Side-chain swaps in a minibinder against Prp

The target was the ribosomal processing cysteine protease Prp from Spirochaetales.

Target sequence: MIQAEVVLDGGLLKSCRVQGHAGSGPKGSDIVCAAVSVLSRTVLRTLSRREGITVRSEAPERGILLLEAEGIGGSREFLAAAGAFLCEGLLSVAEEYPEFCQVTIERRN

Starting binder sequence: MSSSDAIKLLRLIFRVFKRTFKNGAKSSKGFVKFLKHFFPNMIKEFKDDDDDDDDDDDELEEILEEFMKEFKEFFKKKLDIDFDFD

Structure prediction before any mutation:
């Protein structure tokens, strides 16, 4: 089971926590792990290259990825777009593969 | 990850992009700007994972081209914006 927790603060991507492994999973679990990994890693890469956005990432335990982001000034629209896209992507994976993926989105003011 | 798995992943991501644009998150300049940077980086993620230079690369290339074509047509039709992915 992949569990993804996303925090949006005022519509801006604040953090994303992904945990879980497919392991030696049944059919469909490999694609879920790959989809979540590509989405989160590409968002991380894209944000880390953007001026005005600070990104931190950690893998504190096996099967856990943490991403934190902050943005200033004109970069906030970019960060909001990243958050919206990441949420839609993760939700689409969970909708198609509910047995293997759960997504929680916390929306702060 | 095999090239076959990468193709399945790209098709899933196709559906994600189409859904994201249909759900009304699509119109901001920030969104266009983010996507212009996201796609090249995503292609890099796929290519960096693929060390094999066999025939599976041709199928992946075709699906990437089809994806880019659909995305460019969507942006041109909806927003009158020409994307350049290279």
């Amino acid at each position: 089971m992949i569990q993804a927790e996303v925090v949006l603060d005022g519509g801006l991507l604040k953090s994303c926590r992904v945990q879980g492994h497919a392991g030696s999973g049944p059919k469909g679990s490999d694609i879920v792990c790959a989809a979540v990994s590509v989405l989160s890693r590409t968002v991380l890469r894209t944000l880390s290259r953007r001026e005005g956005i600070t990104v931190r990432s950690e893998a504190p335990e096996r099967g856990i990825l943490l991403l934190e982001a902050e943005g200033i000034g004109g970069s906030r629209e970019f960060l909001a777009a990243a958050g919206a896209f990441l949420c839609e992507g993760l939700l689409s994976v969970a909708e198609e593969y509910p047995e293997f993926c759960q997504v929680t989105i916390e929306r702060r003011n | 990850m095999s090239s076959s798995d990468a193709i399945k992943l790209l098709r899933l991501i196709f559906r994600v992009f189409k859904r994201t644009f249909k759900n009304g998150a699509k119109s901001s300049k920030g969104f266009v700007k983010f996507l212009k940077h996201f796609f090249p980086n995503m292609i890099k993620e796929f290519k960096d994972d693929d060390d094999d230079d066999d025939d599976d690369d041709d199928e992946l290339e075709e699906i990437l081209e089809e994806f880019m074509k659909e995305f460019k047509e969507f942006f041109k039709k909806k927003l009158d914006i020409d994307f350049d992915f290279d």

All structures and binding effects here were predicted by computation, and none was tested experimentally.

The first mutant of the binder was Asp5Ser + Val16Met + Phe17His + Arg19Met, in helix 1. Asp5 had grazed target Ile31, Val16 and Phe17 had covered target Phe85, and Arg19 had bonded to target Ser92 and Glu95. Predicted binding was diminished, and no reliable pose emerged. Lost hydrophobic packing and charge pairing could both have contributed.

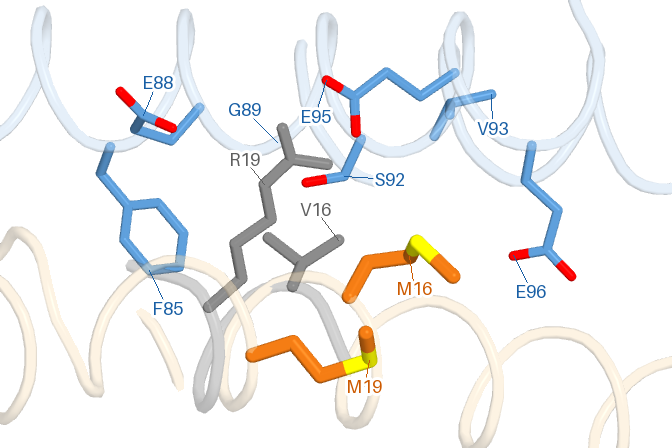
Val16Met and Arg19Met near target Phe85, Ser92 and Glu95, with old side chains gray, new ones orange and target residues blue. These views use one predicted model apiece and draw its polar contacts as dashes; the text goes by what most predictions agree on, which may be fewer bonds.

Met1Tyr + Gly30Val + Phe34Ile + Phe38Trp changed two marginal contacts and two helix 2 rings, which had lain against target Thr42, Phe78, Phe85 and their neighbors. This variant was predicted to lose much affinity and could not be placed confidently. The reshaped side chains may have fitted that largely hydrophobic surface poorly.

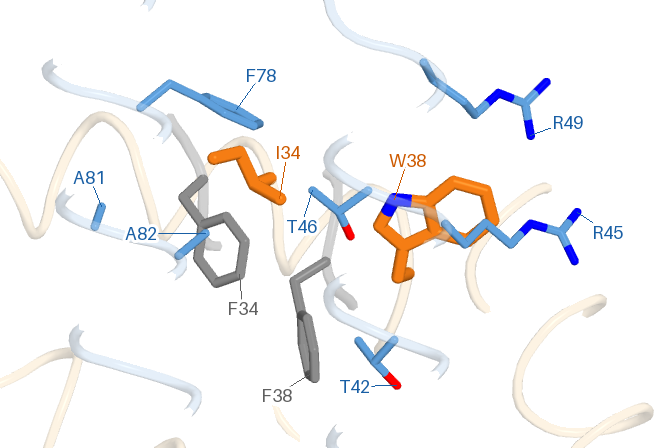
Phe34Ile and Phe38Trp near target Thr42, Thr46 and Phe78.

In Arg19Asn + Lys33Met + Leu35Phe + Phe38Arg, Arg19 had paired with target Glu95, Lys33 had adjoined target Arg50, and the others had touched target Phe85. The swaps greatly weakened modeled binding, leaving the pose uncertain. Burying arginine's charge was one plausible cost.

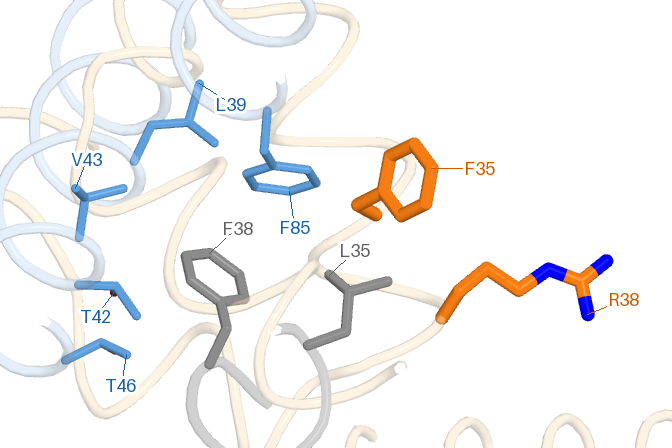
Phe38Arg and Leu35Phe, overlaid on the earlier pose, near target Thr42, Val43 and Phe85.

Asn41Asp altered a helix 2 residue that touched target Arg45 and hydrogen-bonded to target Thr46. It was expected to leave binding about the same. Aspartate kept those contacts and added a salt bridge to target Arg49, perhaps offset by the cost of shedding water. The starting design remained the current lead.

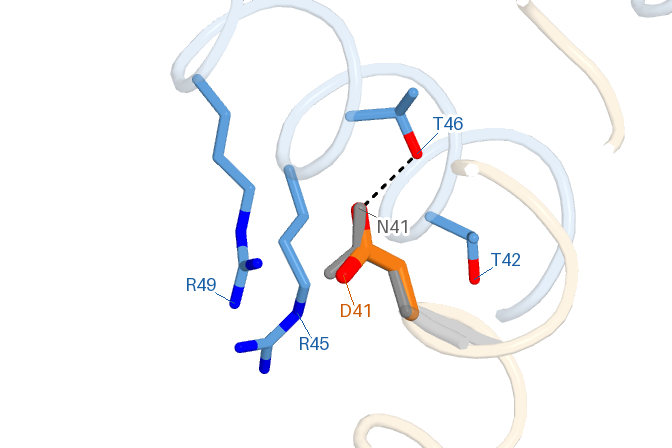
Asn41Asp with target Arg45, Thr46 and Arg49.

Phe31Tyr + Lys33Leu + His37Glu + Asp48Glu ran along helix 2. Phe31 had touched target Ala81 and Phe85, Lys33 and His37 had met target Phe78, and Asp48 had paired with target Arg45. Following these swaps, the target was predicted to be bound better, and the mutant became the current lead. Leu33 removed a positive charge beside target Arg50, while Glu37 formed a salt bridge to it. Tyr31 and Glu48 retained target Ala81 and Arg45, respectively. Turning repulsion into attraction probably helped, though no swap was isolated.

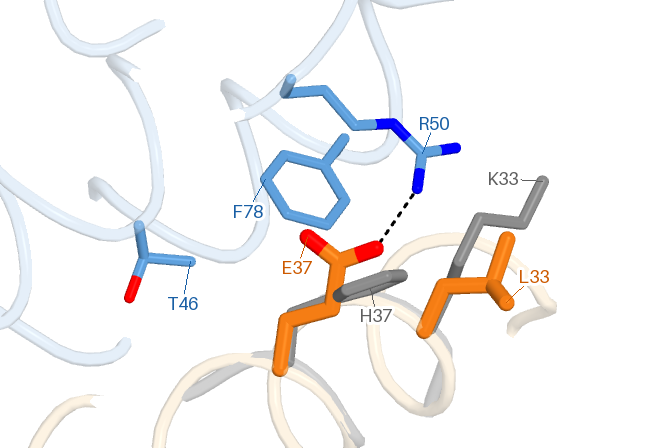
Lys33Leu and His37Glu with target Arg50 and Phe78.

Phe38Ser removed the helix 2 ring lying against target Thr42, Val43 and Phe85. Computed binding was greatly enhanced, and the swap was carried forward. Serine touched target Thr46, while binder Thr20 and Tyr31 gained packing on target Ala84. A small residue may have let the helices settle more favorably, consistent with the poor showing of the mutants containing tryptophan or arginine here.

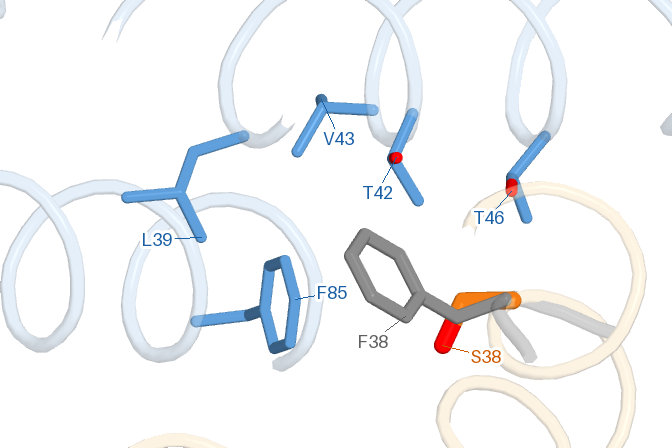
Phe38Ser among target Thr42, Val43, Thr46 and Phe85.

Leu33Phe enlarged the side chain resting on target Arg50 and Phe78. The variant was predicted to lose considerable affinity relative to the current lead. The ring touched only target Phe78, and binder Thr20 and Met42 lost packing elsewhere, suggesting that its bulk disturbed both helices.

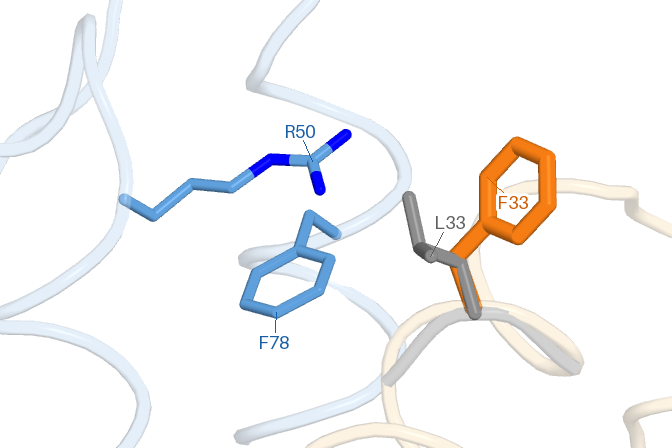
Leu33Phe beside target Arg50 and Phe78.

Phe17Leu replaced a helix 1 ring in contact with target Phe85. It sharply weakened predicted binding. Leucine still reached that residue, but binder Val16, Thr20 and Met42 lost contacts. An aromatic ring here probably supported the surrounding packing.

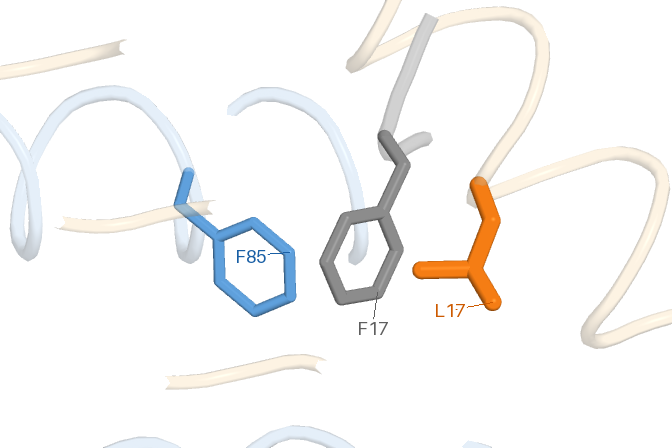
Phe17Leu against target Phe85.

Glu48Lys reversed a helix 2 charge that had paired with target Arg45. It was expected to leave binding essentially unchanged and was not kept. Although like charges now sat close together, this site may have been exposed enough for water to screen them.

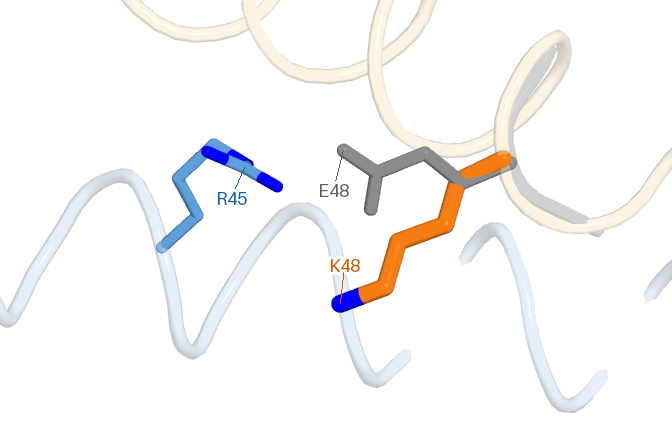
Glu48Lys beside target Arg45.

Lys29Phe changed a helix 2 residue that only brushed target Glu77. Afterward, the target was predicted to be bound far worse than by the current lead. Phenylalanine made equally little contact, while binder Met42 lost target Val38 and binder Asp49 lost its hydrogen bond to target Ser37. The local contacts did not explain so large an effect.

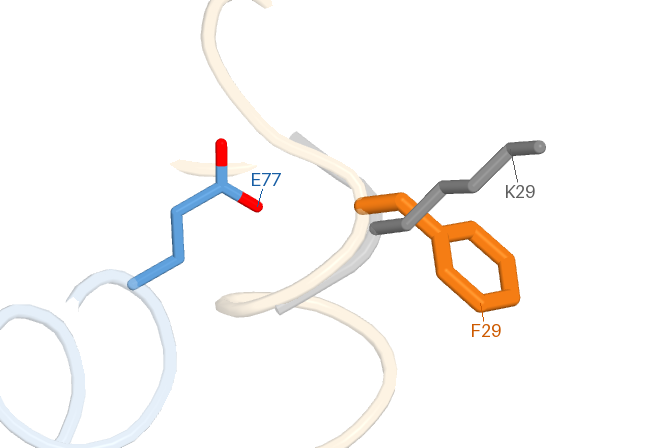
Lys29Phe near target Glu77.

Phe34Thr removed the ring nestled among target Thr46, Phe78, Ala81, Ala82 and Phe85. Modeled binding was severely diminished. Threonine reached only target Thr46 and Phe78, and the pose shifted, suggesting that phenylalanine had anchored helix 2 by filling this pocket.

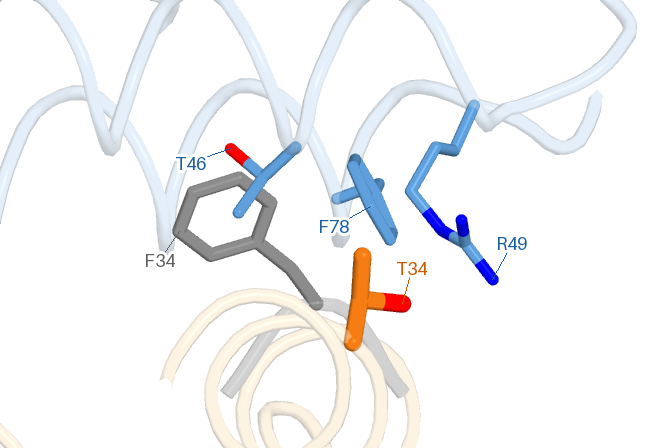
Phe34Thr near target Thr46 and Phe78, with the old binder overlaid on the new pose.

Leu33Tyr revisited the leucine lying against target Arg50 and Phe78. This variant was computed to lose much affinity. Tyrosine scarcely reached target Phe78, and the salt bridge from binder Glu37 to target Arg50 disappeared. As with phenylalanine, a rigid ring seemed ill suited to this space.

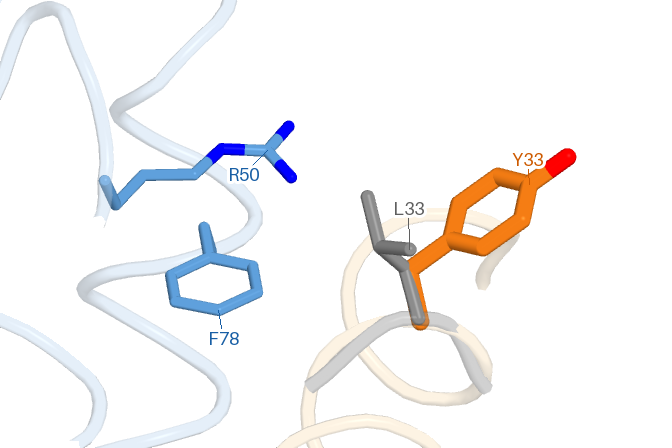
Leu33Tyr beside target Arg50 and Phe78.

Phe17Tyr + Asn41Asp changed the ring on target Phe85 and the amide now hydrogen-bonded to target Thr46 and Arg49. The pair strengthened predicted binding and gave the new current lead. Tyr17 preserved the aromatic contact, Asp41 formed a salt bridge to target Arg49, and binder Ser28 gained a hydrogen bond to target Glu77. Asn41Asp alone had been neutral in the starting design, so the gain could have reflected tyrosine, the changed background or the combination.

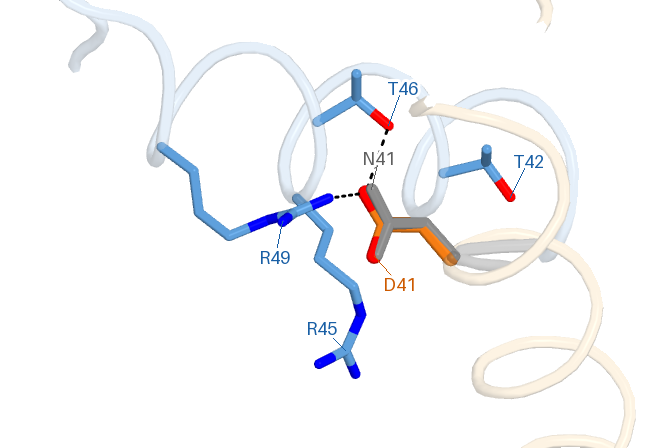
Asn41Asp among target Thr42, Arg45, Thr46 and Arg49.

In Val16Ile + Gly30Glu, valine had packed against target Phe85, Glu88 and Gly89, and the glycine backbone had hydrogen-bonded to target Glu77. The swaps were expected to weaken binding greatly. Ile16 now met target Leu39, Gly89 and Ser92, while Glu30 paired with target Arg50 but lost the backbone bond. Extra bulk at either close approach may have outweighed the new salt bridge.

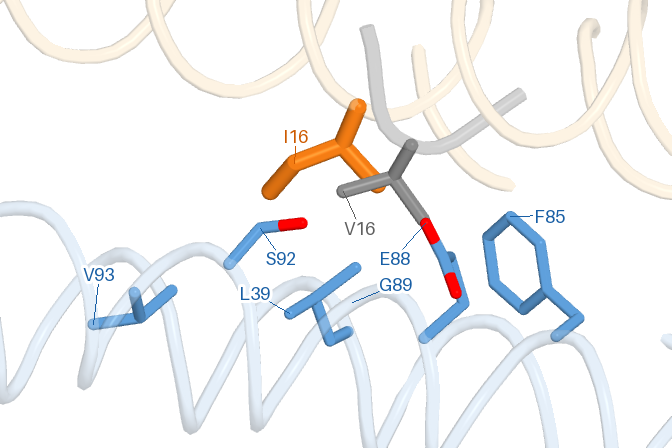
Val16Ile near target Leu39, Gly89, Ser92 and Val93.

Val16Ile + Met42Phe combined the same helix 1 swap with one at the helix 2 methionine touching target Val38 and Thr42. The target was then predicted to be bound far worse. Ile16 broadened its contacts, but Phe42 lost target Thr42, and binder Leu12 and Thr20 lost packing, as in the preceding mutant. Isoleucine may have wedged helix 1 outward, though it was never tried alone.

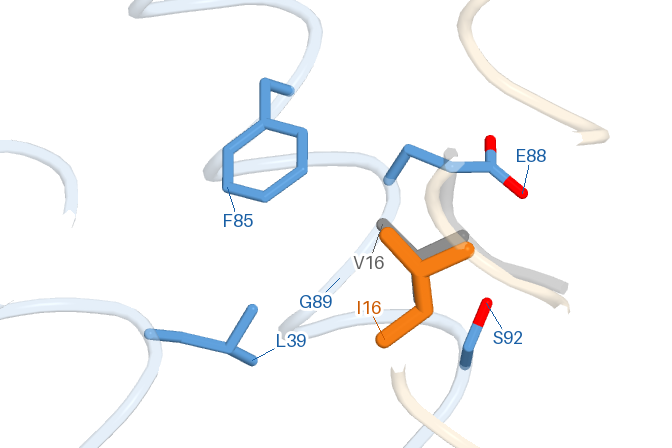
Val16Ile among target Leu39, Phe85, Glu88 and Gly89.

Leu9Val shortened a helix 1 side chain on target Ile31, Ala34 and Ala35. Predicted binding was diminished. Valine kept those partners, but binder Met42 and Glu45 lost target Val38. The shorter, branched residue may have changed how the helices sat.

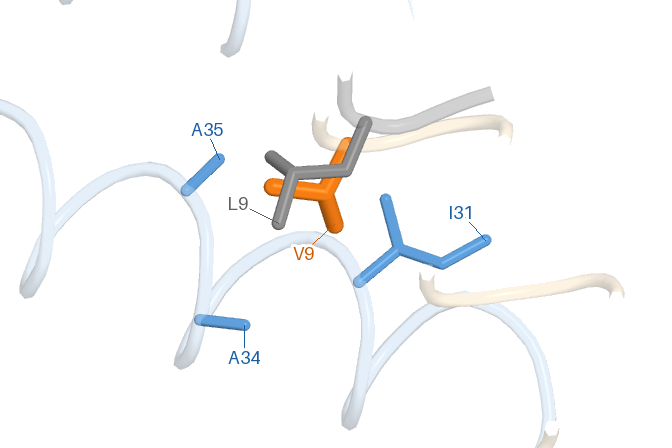
Leu9Val with target Ile31, Ala34 and Ala35.

In Arg19Gln + Lys29Thr + Phe34Tyr + Asp41Asn, Arg19 had paired with target Glu88 and Glu95, Lys29 had grazed target Glu77, Phe34 had filled its pocket, and Asp41 had paired with target Arg49. The variant was predicted to lose much affinity and yielded no dependable pose. Lost salt bridges and a hydroxyl in the hydrophobic pocket were plausible but inseparable causes.

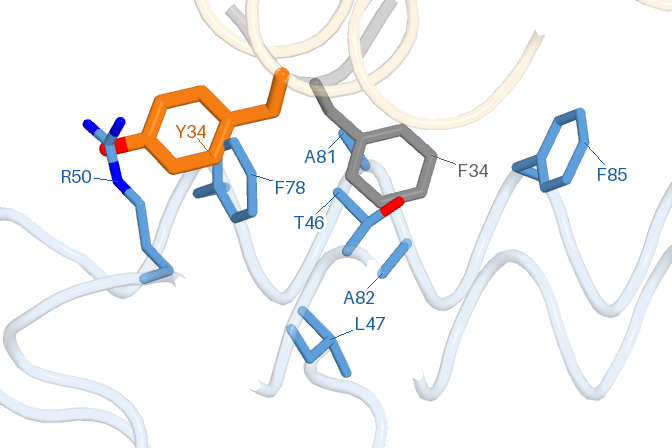
Phe34Tyr, overlaid on the earlier pose, among target Thr46, Phe78, Ala82 and Phe85.

The best design carried Phe17Tyr + Phe31Tyr + Lys33Leu + His37Glu + Phe38Ser + Asn41Asp + Asp48Glu. It had a confidently modeled interface and was predicted to bind far better than the start.

Final binder sequence: MSSSDAIKLLRLIFRVYKRTFKNGAKSSKGYVLFLKESFPDMIKEFKEDDDDDDDDDDELEEILEEFMKEFKEFFKKKLDIDFDFD

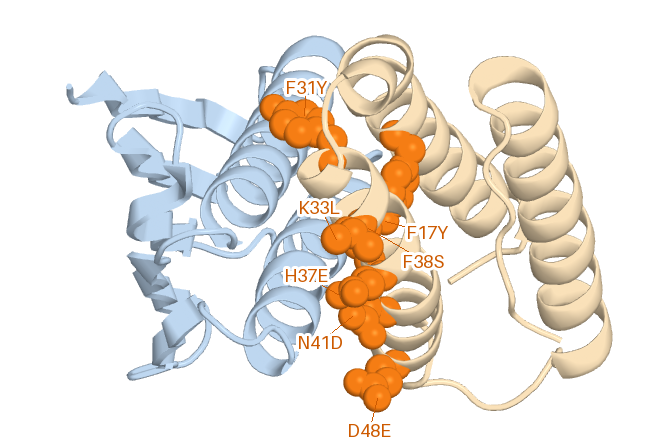
The final complex, with the target pale blue, the binder pale orange and side chains differing from the start as orange spheres.

Overall, the predictions favored a hydrophobic center over target Phe78, Ala81 and Phe85, with the binder supplying phenylalanine at 34, an aromatic ring at 17, leucine at 33 and a small serine at 38. Binder Leu9, Val16, Tyr31 and Met42 extended that packing. Around it, the favored design matched charges, with binder Glu37, Asp41 and Glu45 facing target Arg50, Arg49 and Arg45, and binder Arg15 and Arg19 facing target Glu96, Glu88 and Glu95. Charge at binder position 48 mattered little.

The predictions disfavored rings at binder positions 29, 33 and 38, smaller side chains at 9, 17 and 34, and, less certainly, added bulk at 16, 30 and 42. An extra contact was seldom worthwhile if packing elsewhere along the two helices was lost.